Student: How does this antibody Fv sit on its target, the Terrabacteria-group UPF0102 protein DWV34_11015?

Target: MKNHRKTGMEKEETACRFLLTQGYEVIERNFYSRYGEIDIIARDGQYLVFAEVKYRRSTAFGYPGEAVDRRKQQKIHKTAEYYLFCRGMFDRPARFDVVEIIGKKIRVIKNAF

Starting design: VH: QVQLVQSGAEVKKPGSSVKVSCKASGGSVRGNLISWVRQAPGQGLEWMGWIITTLGRTNYAQKFQGRVIITADESSNTAYMELNSLKSEDTAVYYCAKLWYIKDYSKGSNSYIYKEIWGQGTMVTVSS VL: DIVLTQTPLSLPVSLGDQASISCRSSQSVLFINGETYFHWYLQKPGQSPKLLIYKVSNRASGVPDRFSGSGSGTDFTLKISRVEAEDLGVYFCSQPDEDLVTTFGAGTKLELK

Predicted structure:
Amino acid sequence: MKNHRKTGMEKEETACRFLLTQGYEVIERNFYSRYGEIDIIARDGQYLVFAEVKYRRSTAFGYPGEAVDRRKQQKIHKTAEYYLFCRGMFDRPARFDVVEIIGKKIRVIKNAF
Amino acid sequence: QVQLVQSGAEVKKPGSSVKVSCKASGGSVRGNLISWVRQAPGQGLEWMGWIITTLGRTNYAQKFQGRVIITADESSNTAYMELNSLKSEDTAVYYCAKLWYIKDYSKGSNSYIYKEIWGQGTMVTVSS
Amino acid sequence: DIVLTQTPLSLPVSLGDQASISCRSSQSVLFINGETYFHWYLQKPGQSPKLLIYKVSNRASGVPDRFSGSGSGTDFTLKISRVEAEDLGVYFCSQPDEDLVTTFGAGTKLELK
Repeated sequence: MKNHRKTGMEKEETACRFLLTQGYEVIERNFYSRYGEIDIIARDGQYLVFAEVKYRRSTAFGYPGEAVDRRKQQKIHKTAEYYLFCRGMFDRPARFDVVEIIGKKIRVIKNAF
Repeated sequence: QVQLVQSGAEVKKPGSSVKVSCKASGGSVRGNLISWVRQAPGQGLEWMGWIITTLGRTNYAQKFQGRVIITADESSNTAYMELNSLKSEDTAVYYCAKLWYIKDYSKGSNSYIYKEIWGQGTMVTVSS
Repeated sequence: DIVLTQTPLSLPVSLGDQASISCRSSQSVLFINGETYFHWYLQKPGQSPKLLIYKVSNRASGVPDRFSGSGSGTDFTLKISRVEAEDLGVYFCSQPDEDLVTTFGAGTKLELK
């Protein structure tokens, strides 16, 4: 219980630090709506980015980049609608990224869904 | 300065479809929330749905789910509302409205002025 | 969906009168940014509706200071301190729910006695 929550926070923190090295500006984390949560909200140039963090121990069982199912995607999109409305950010193109953590390797899949 | 100009009046038969256009002038449809609202003769306002053009995502009133399609085309700077399977009860004036926010520096950070403009309306008459 | 109940449905006045219109919401909706997106519109004969008051109490651009909005929770009021001929028409209240599904009240017709 404690370790699971702490591990999730560590992966998210790692993802945020990686995004910073990639030129993103992290705006907000763990934004909630009645539909769900967006892990990271960031800016990448002109784009407002909604990022999902995915973790796997290894690639032996497939790539996590394929793992955001349609139900999760819909929840993220609905939460993004609420975010845009509440923050008045209708004036930027939006993008949905995945930050994939496979063991100790990290990559960003831009426009993943 | 920004204006929304809608397509002209239409007369339709029951069972057909109508597609109303809403062209922005002096501004863009991009990065806006565009709502569609109708008003039957002598009646109040009825919200039909919206599009958030930044996300390309729509939300429809339950009453119209499955019959309404709201779209936007940035290249023509025009939003559209299509209503299918028309009934006589669909006789109404159809309005588009554009919503956007302007940051209000006089009220501190994250304070926004709400802006909204409406098109002139499009009469759609459904009769046998 | 939210149900908005306006009272009265018809409000006969003389010019210079004070006028008060009530709107009751079936739900109290407070967005995560602390805002209540409760609005008032005026529709004059033969015209499109026009935003009058936004977010409970803010006058839209060009709206005279004789118009004021107030309320919280489920109870909202529009007041006109001195009715002028240009104020005649139908007043609508409006509110989105948390899913951004918008509802209008049935309208209040402000008309001369």

Tutor: Every structure and outcome here is an unverified prediction from a model. Numbering runs sequentially along each chain; antibody residues carry HC (heavy) or LC (light), and the rest are the target's. HC CDR-H2 covers Glu81 and Leu84 on a helix and nearby Phe90. The LC loops meet Tyr82, Phe85, Cys86, Arg34 and Tyr35. Each step alters the template, the best design so far.

Student: Does HC I52P + HC R57W + LC I32R + LC L100D bring about stronger predicted binding?

Tutor: No, it weakens sharply, with no reliable pose. In the template, HC Arg57 salt-bridges Glu81, HC Ile52 meets Phe90, LC Ile32 meets Tyr82 and LC Leu100 meets Phe85. No single replacement can be blamed.

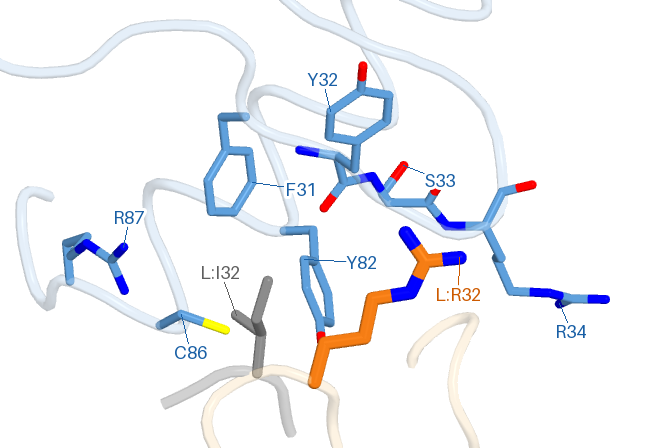
LC I32R overlaid on the template's pose near Tyr82 and Arg87, with the old side chain gray, the new orange and the target blue. Each close-up shows one of several predicted models, with close polar atoms joined by dashes; some don't hold up in repeat predictions, and the text doesn't count them.

Student: What is the predicted effect of LC Y37K?

Tutor: Decline. The lysine keeps the tyrosine's Phe85 contact and adds Cys86, but HC Tyr101 loses its hydrogen bond to the Phe85 backbone. A charge may suit this nonpolar patch poorly.

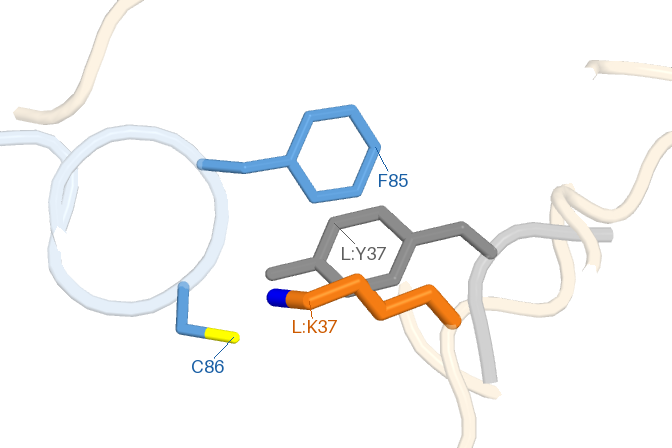
LC Y37K beside Phe85 and Cys86.

Student: Might HC R57K + LC I32V be expected to bind more poorly?

Tutor: Yes, poorer binding is expected. HC Lys57 touches Glu81 without arginine's salt bridge or His77 contact. LC Val32 leaves Tyr82, and its hydrogen bond, for Tyr32 and Ser33. Even conservative replacements can shift an interface.

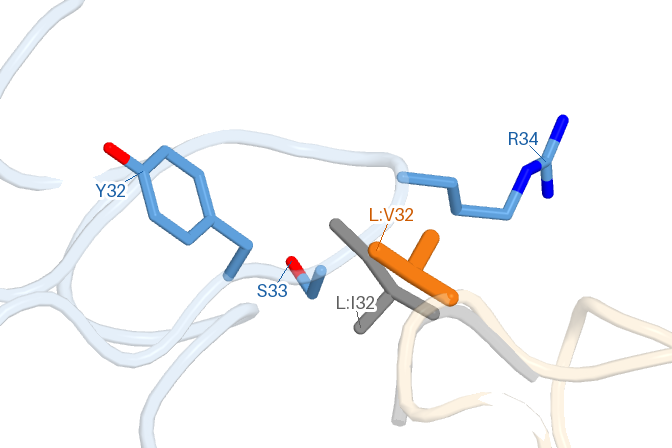
LC I32V near Tyr32 and Ser33, with the template overlaid on the new pose.

Student: Is LC N33W + LC D99V predicted to bind less well?

Tutor: Yes, far less well, and its placement is uncertain. LC Asn33 hydrogen-bonds to the Cys86 backbone, while LC Asp99 pairs with Arg34 and Tyr35. Greasy replacements probably cannot fill those polar roles.

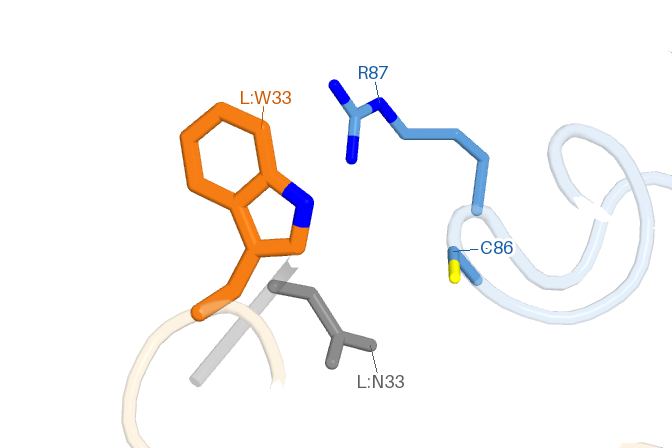
LC N33W overlaid on the template's pose near Cys86 and Arg87.

Student: Does LC D99E + LC L100Y give better computed affinity?

Tutor: No, poorer. LC Glu99 keeps the bonds to Arg34 and Tyr35 but packs less closely there. LC Tyr100 adds Tyr82 to leucine's Phe85 contact, while LC Phe31 loses Cys86. The larger side chains may fit less snugly.

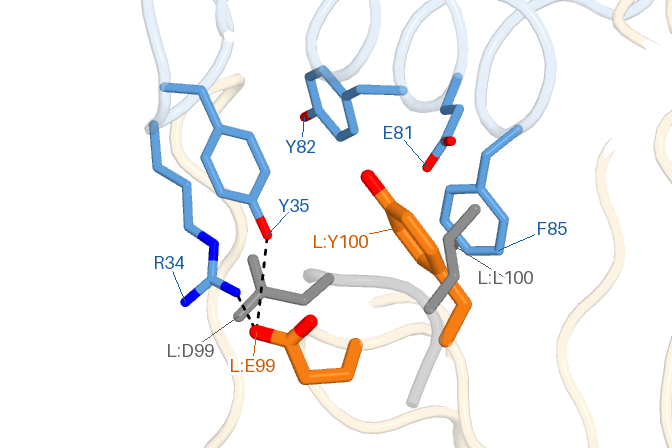
LC D99E + LC L100Y among Arg34, Tyr35, Tyr82 and Phe85.

Student: Should I expect HC N32D + HC L33A + LC I32R + LC N33G to boost binding?

Tutor: No, expect a decline. The HC replacements stay by Phe90. LC Arg32 keeps the Tyr82 hydrogen bond but brings positive charge near Arg87, and LC Gly33 gives up the bond to Cys86. Either could contribute.

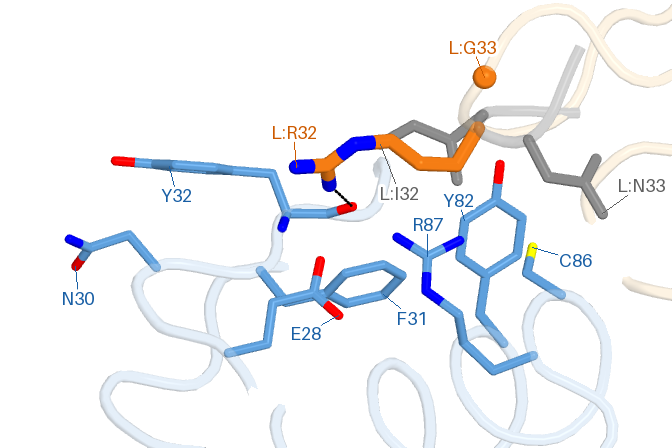
LC I32R + LC N33G near Tyr82, Cys86 and Arg87.

Student: Does HC L55K strengthen binding in the model?

Tutor: No, it weakens greatly, leaving no dependable pose. The leucine nestles among Ala80, Glu81, Leu84 and Phe96, a largely hydrophobic pocket where burying a charge is probably costly.

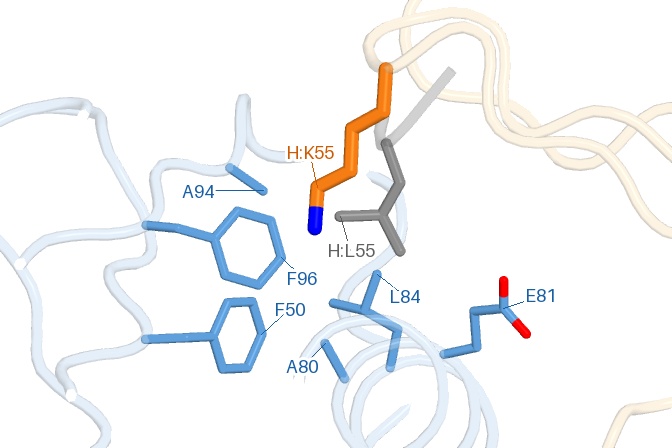
HC L55K overlaid on the template's pose among Ala80, Leu84 and Phe96.

Student: A verdict on the predicted effect of HC N32M + LC Y37W?

Tutor: Decline. HC Met32 only grazes Phe90, as asparagine does, and LC Trp37 rests against Phe85, as tyrosine does. The contacts don't explain the loss.

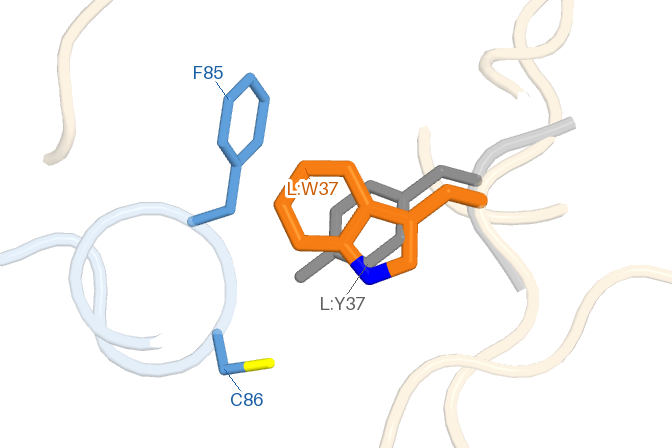
LC Y37W beside Phe85 and Cys86.

Student: Might HC L99K + HC Y112K + LC F31H + LC N33M bind more poorly?

Tutor: Yes, that is expected. HC Lys99 still just brushes Phe85, but HC Lys112 drops the Arg87 backbone bond. LC His31 loses phenylalanine's hold on Tyr82, Phe85 and Cys86, and LC Met33 moves from Cys86 to the target's Phe31. A new salt bridge between LC Glu35 and Arg87 apparently cannot compensate.

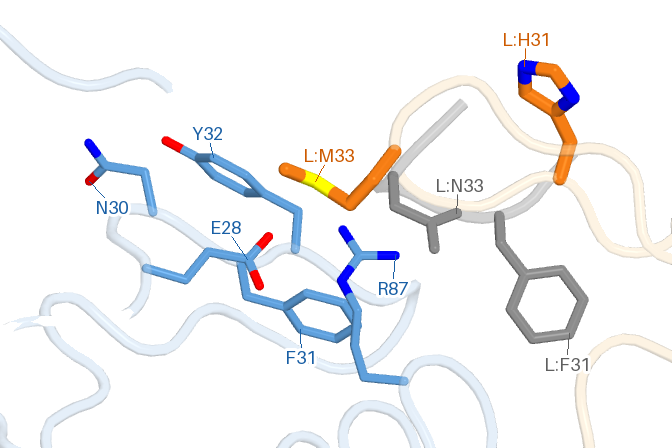
LC N33M + LC F31H near the target's Phe31 and Arg87, with the template overlaid on the new pose.

Student: Does the model have HC T54Y + HC R57L binding less well?

Tutor: Yes, much less well, with no trustworthy pose. Leucine cannot reproduce HC Arg57's salt bridge to Glu81, and tyrosine may be too bulky where HC Thr54 bonds to the Phe90 backbone.

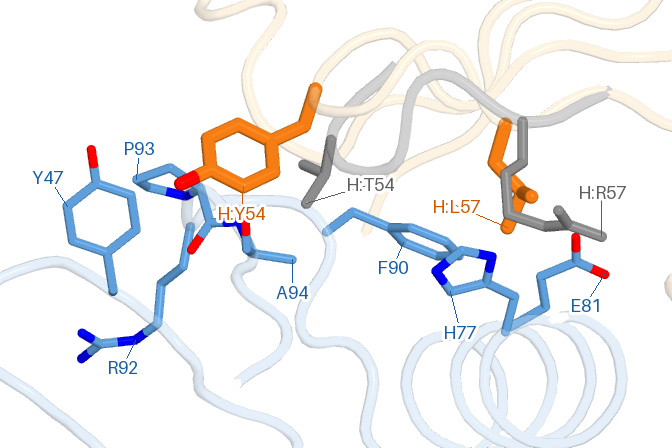
HC T54Y + HC R57L overlaid on the template's pose near Glu81, Phe90 and Pro93.

Student: Does HC G31A + HC L99Y give better predicted affinity?

Tutor: No, poorer. HC Ala31 loses glycine's faint contact with Phe90 and Asp91. HC Tyr99 presses against Phe85 and Phe90, where leucine merely skims Phe85, but HC Thr54 and HC Tyr101 lose their bonds to the target backbone. The ring may displace its neighbors.

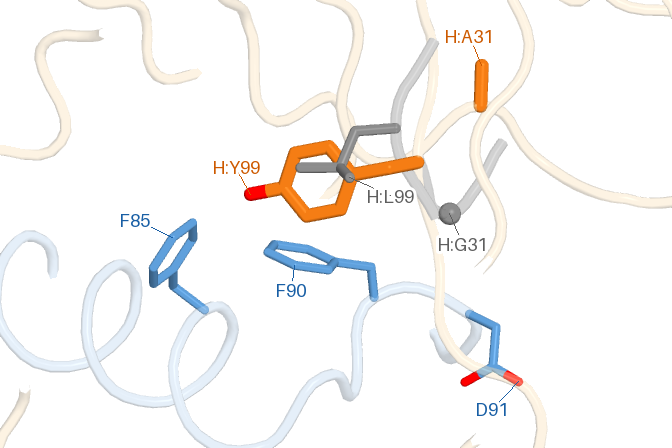
HC L99Y + HC G31A near Phe85, Phe90 and Asp91.

Student: Should I expect a boost from HC N32G + LC I32Q?

Tutor: Yes, a boost is likely, and this becomes the template. HC Gly32 still only grazes Phe90. LC Gln32 keeps the Tyr82 contacts, reaches the target's Phe31 and hydrogen-bonds to Arg87, which a neutral amide can approach without repulsion. HC Thr54 also gains a backbone bond with Ala94. Neither replacement can take sole credit.

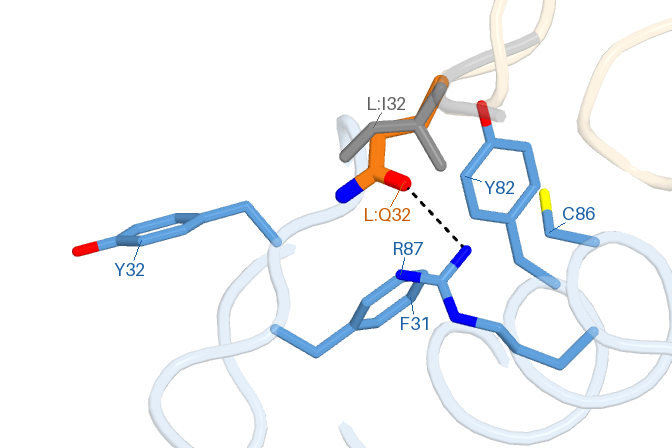
LC I32Q among the target's Phe31, Tyr82 and Arg87.

Student: Does HC Y112L bring about stronger predicted binding?

Tutor: Yes, and it is carried forward. In this template the tyrosine only skims Arg87; leucine skims Arg87 and Gly88. HC Leu99 now settles against Phe90, so the benefit may be indirect, through CDR-H3 packing.

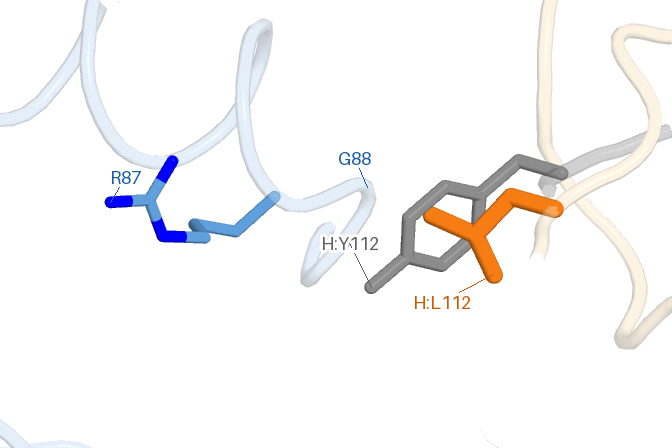
HC Y112L beside Arg87 and Gly88.

Student: Briefly, what is predicted for HC L33S + HC L112Y?

Tutor: Steep decline. HC Tyr112 bonds to the Arg87 backbone, but HC Ser33 hardly reaches Phe90, which leucine covers, and HC Leu99 loses it too. Reversing the previous step probably costs something, and uncovering Phe90 may add to that.

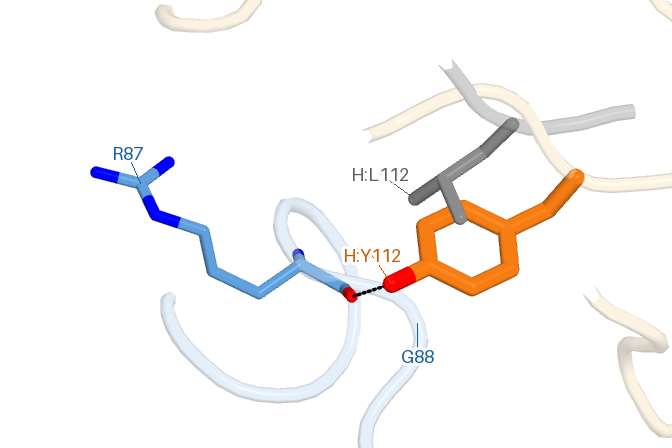
HC L112Y beside Arg87 and Gly88.

Student: Might HC R30S + HC G32N + HC Y101I + LC N33G bind more poorly?

Tutor: Yes, far poorer binding is expected. HC positions 30 and 32 remain marginal contacts. HC Ile101 keeps Gly88 and Phe90 but loses tyrosine's bond to the Phe85 backbone, LC Gly33 releases Cys86, and HC Thr54 loses its Ala94 bond. The losses may accumulate.

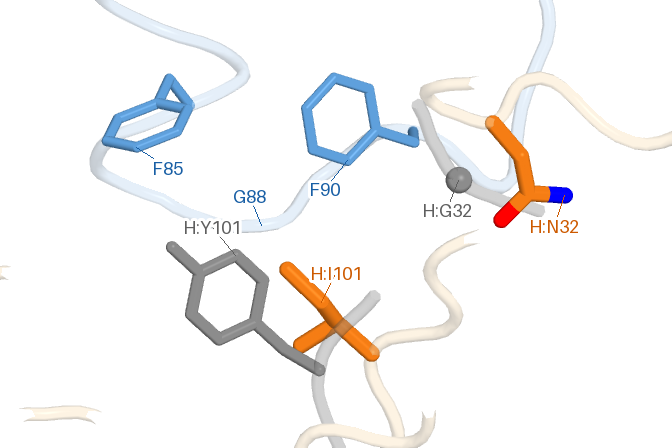
HC Y101I + HC G32N near Phe85, Gly88 and Phe90.

Student: Is HC L55E predicted to bind less well?

Tutor: Yes, far less well, with no convincing pose. As with lysine, a charge replaces the leucine lying against Leu84 and Phe96, suggesting that this pocket tolerates neither sign.

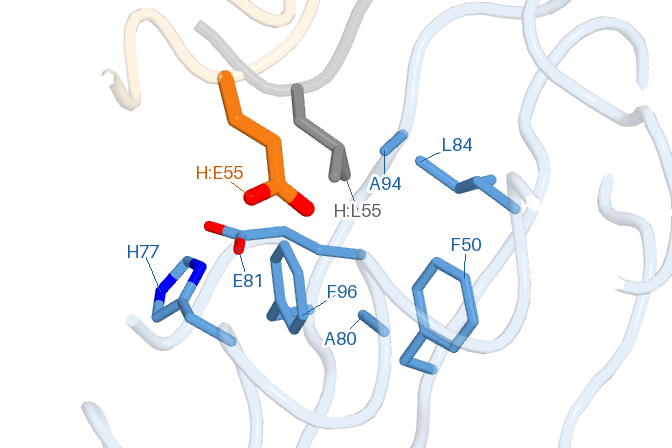
HC L55E overlaid on the template's pose near Glu81, Leu84 and Phe96.

Student: Does HC V29I + HC R30S + HC T53M + LC P96T give better computed affinity?

Tutor: Yes, better, and it is kept. HC positions 29 and 53 make no lasting target contact before or after, and HC Ser30 drops arginine's faint contacts with Asp91 and Pro93. LC Thr96 lies against Phe85, which proline only grazes, and LC Glu98 gains a hydrogen bond to Tyr82, though HC Tyr101 loses its Phe85 bond. CDR-L3 may seat better, but the credit cannot be divided.

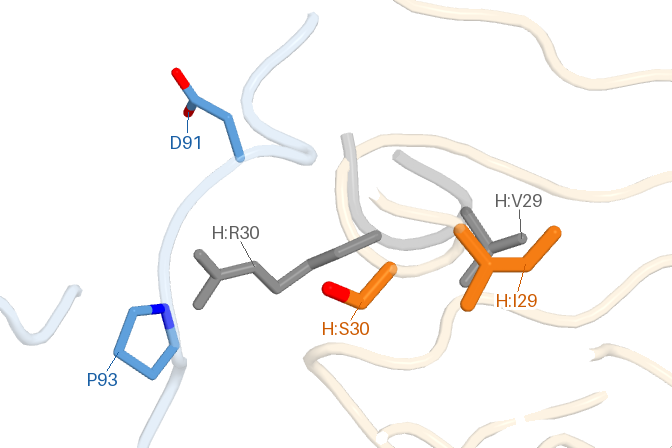
HC R30S + HC V29I near Asp91 and Pro93.

Student: Which design is best overall?

Tutor: That last one, with a confidently modelled interface and far better predicted binding than the start. It carries HC V29I + HC R30S + HC N32G + HC T53M + HC Y112L + LC I32Q + LC P96T.

Final design: VH: QVQLVQSGAEVKKPGSSVKVSCKASGGSISGGLISWVRQAPGQGLEWMGWIIMTLGRTNYAQKFQGRVIITADESSNTAYMELNSLKSEDTAVYYCAKLWYIKDYSKGSNSLIYKEIWGQGTMVTVSS VL: DIVLTQTPLSLPVSLGDQASISCRSSQSVLFQNGETYFHWYLQKPGQSPKLLIYKVSNRASGVPDRFSGSGSGTDFTLKISRVEAEDLGVYFCSQTDEDLVTTFGAGTKLELK

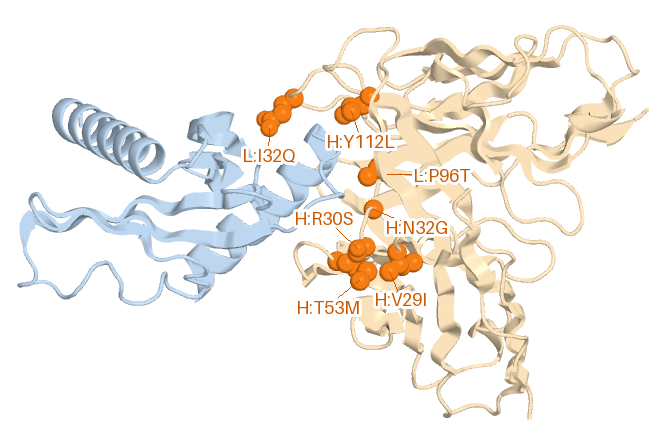
The final complex, target pale blue and binder pale orange, with side chains that differ from the start as orange spheres.

Student: So what does this target want?

Tutor: The predictions favor hydrophobic cover with well-placed polar partners. HC Leu55 fills the Leu84 and Phe96 pocket; HC Leu33, HC Ile52, HC Leu99 and HC Tyr101 surround Phe90; and LC Phe31, LC Tyr37 and LC Leu100 cover Phe85. Leucine is preferred to tyrosine at HC 112. With evidence only from combined replacements, the predictions also favor HC Arg57 against Glu81, LC Asp99 against Arg34, a small HC Thr54 beside Ala94 and a neutral LC Gln32 by Tyr82. They argue against either charge at HC 55, lysine at LC 37 and, more tentatively, extra bulk around Phe85.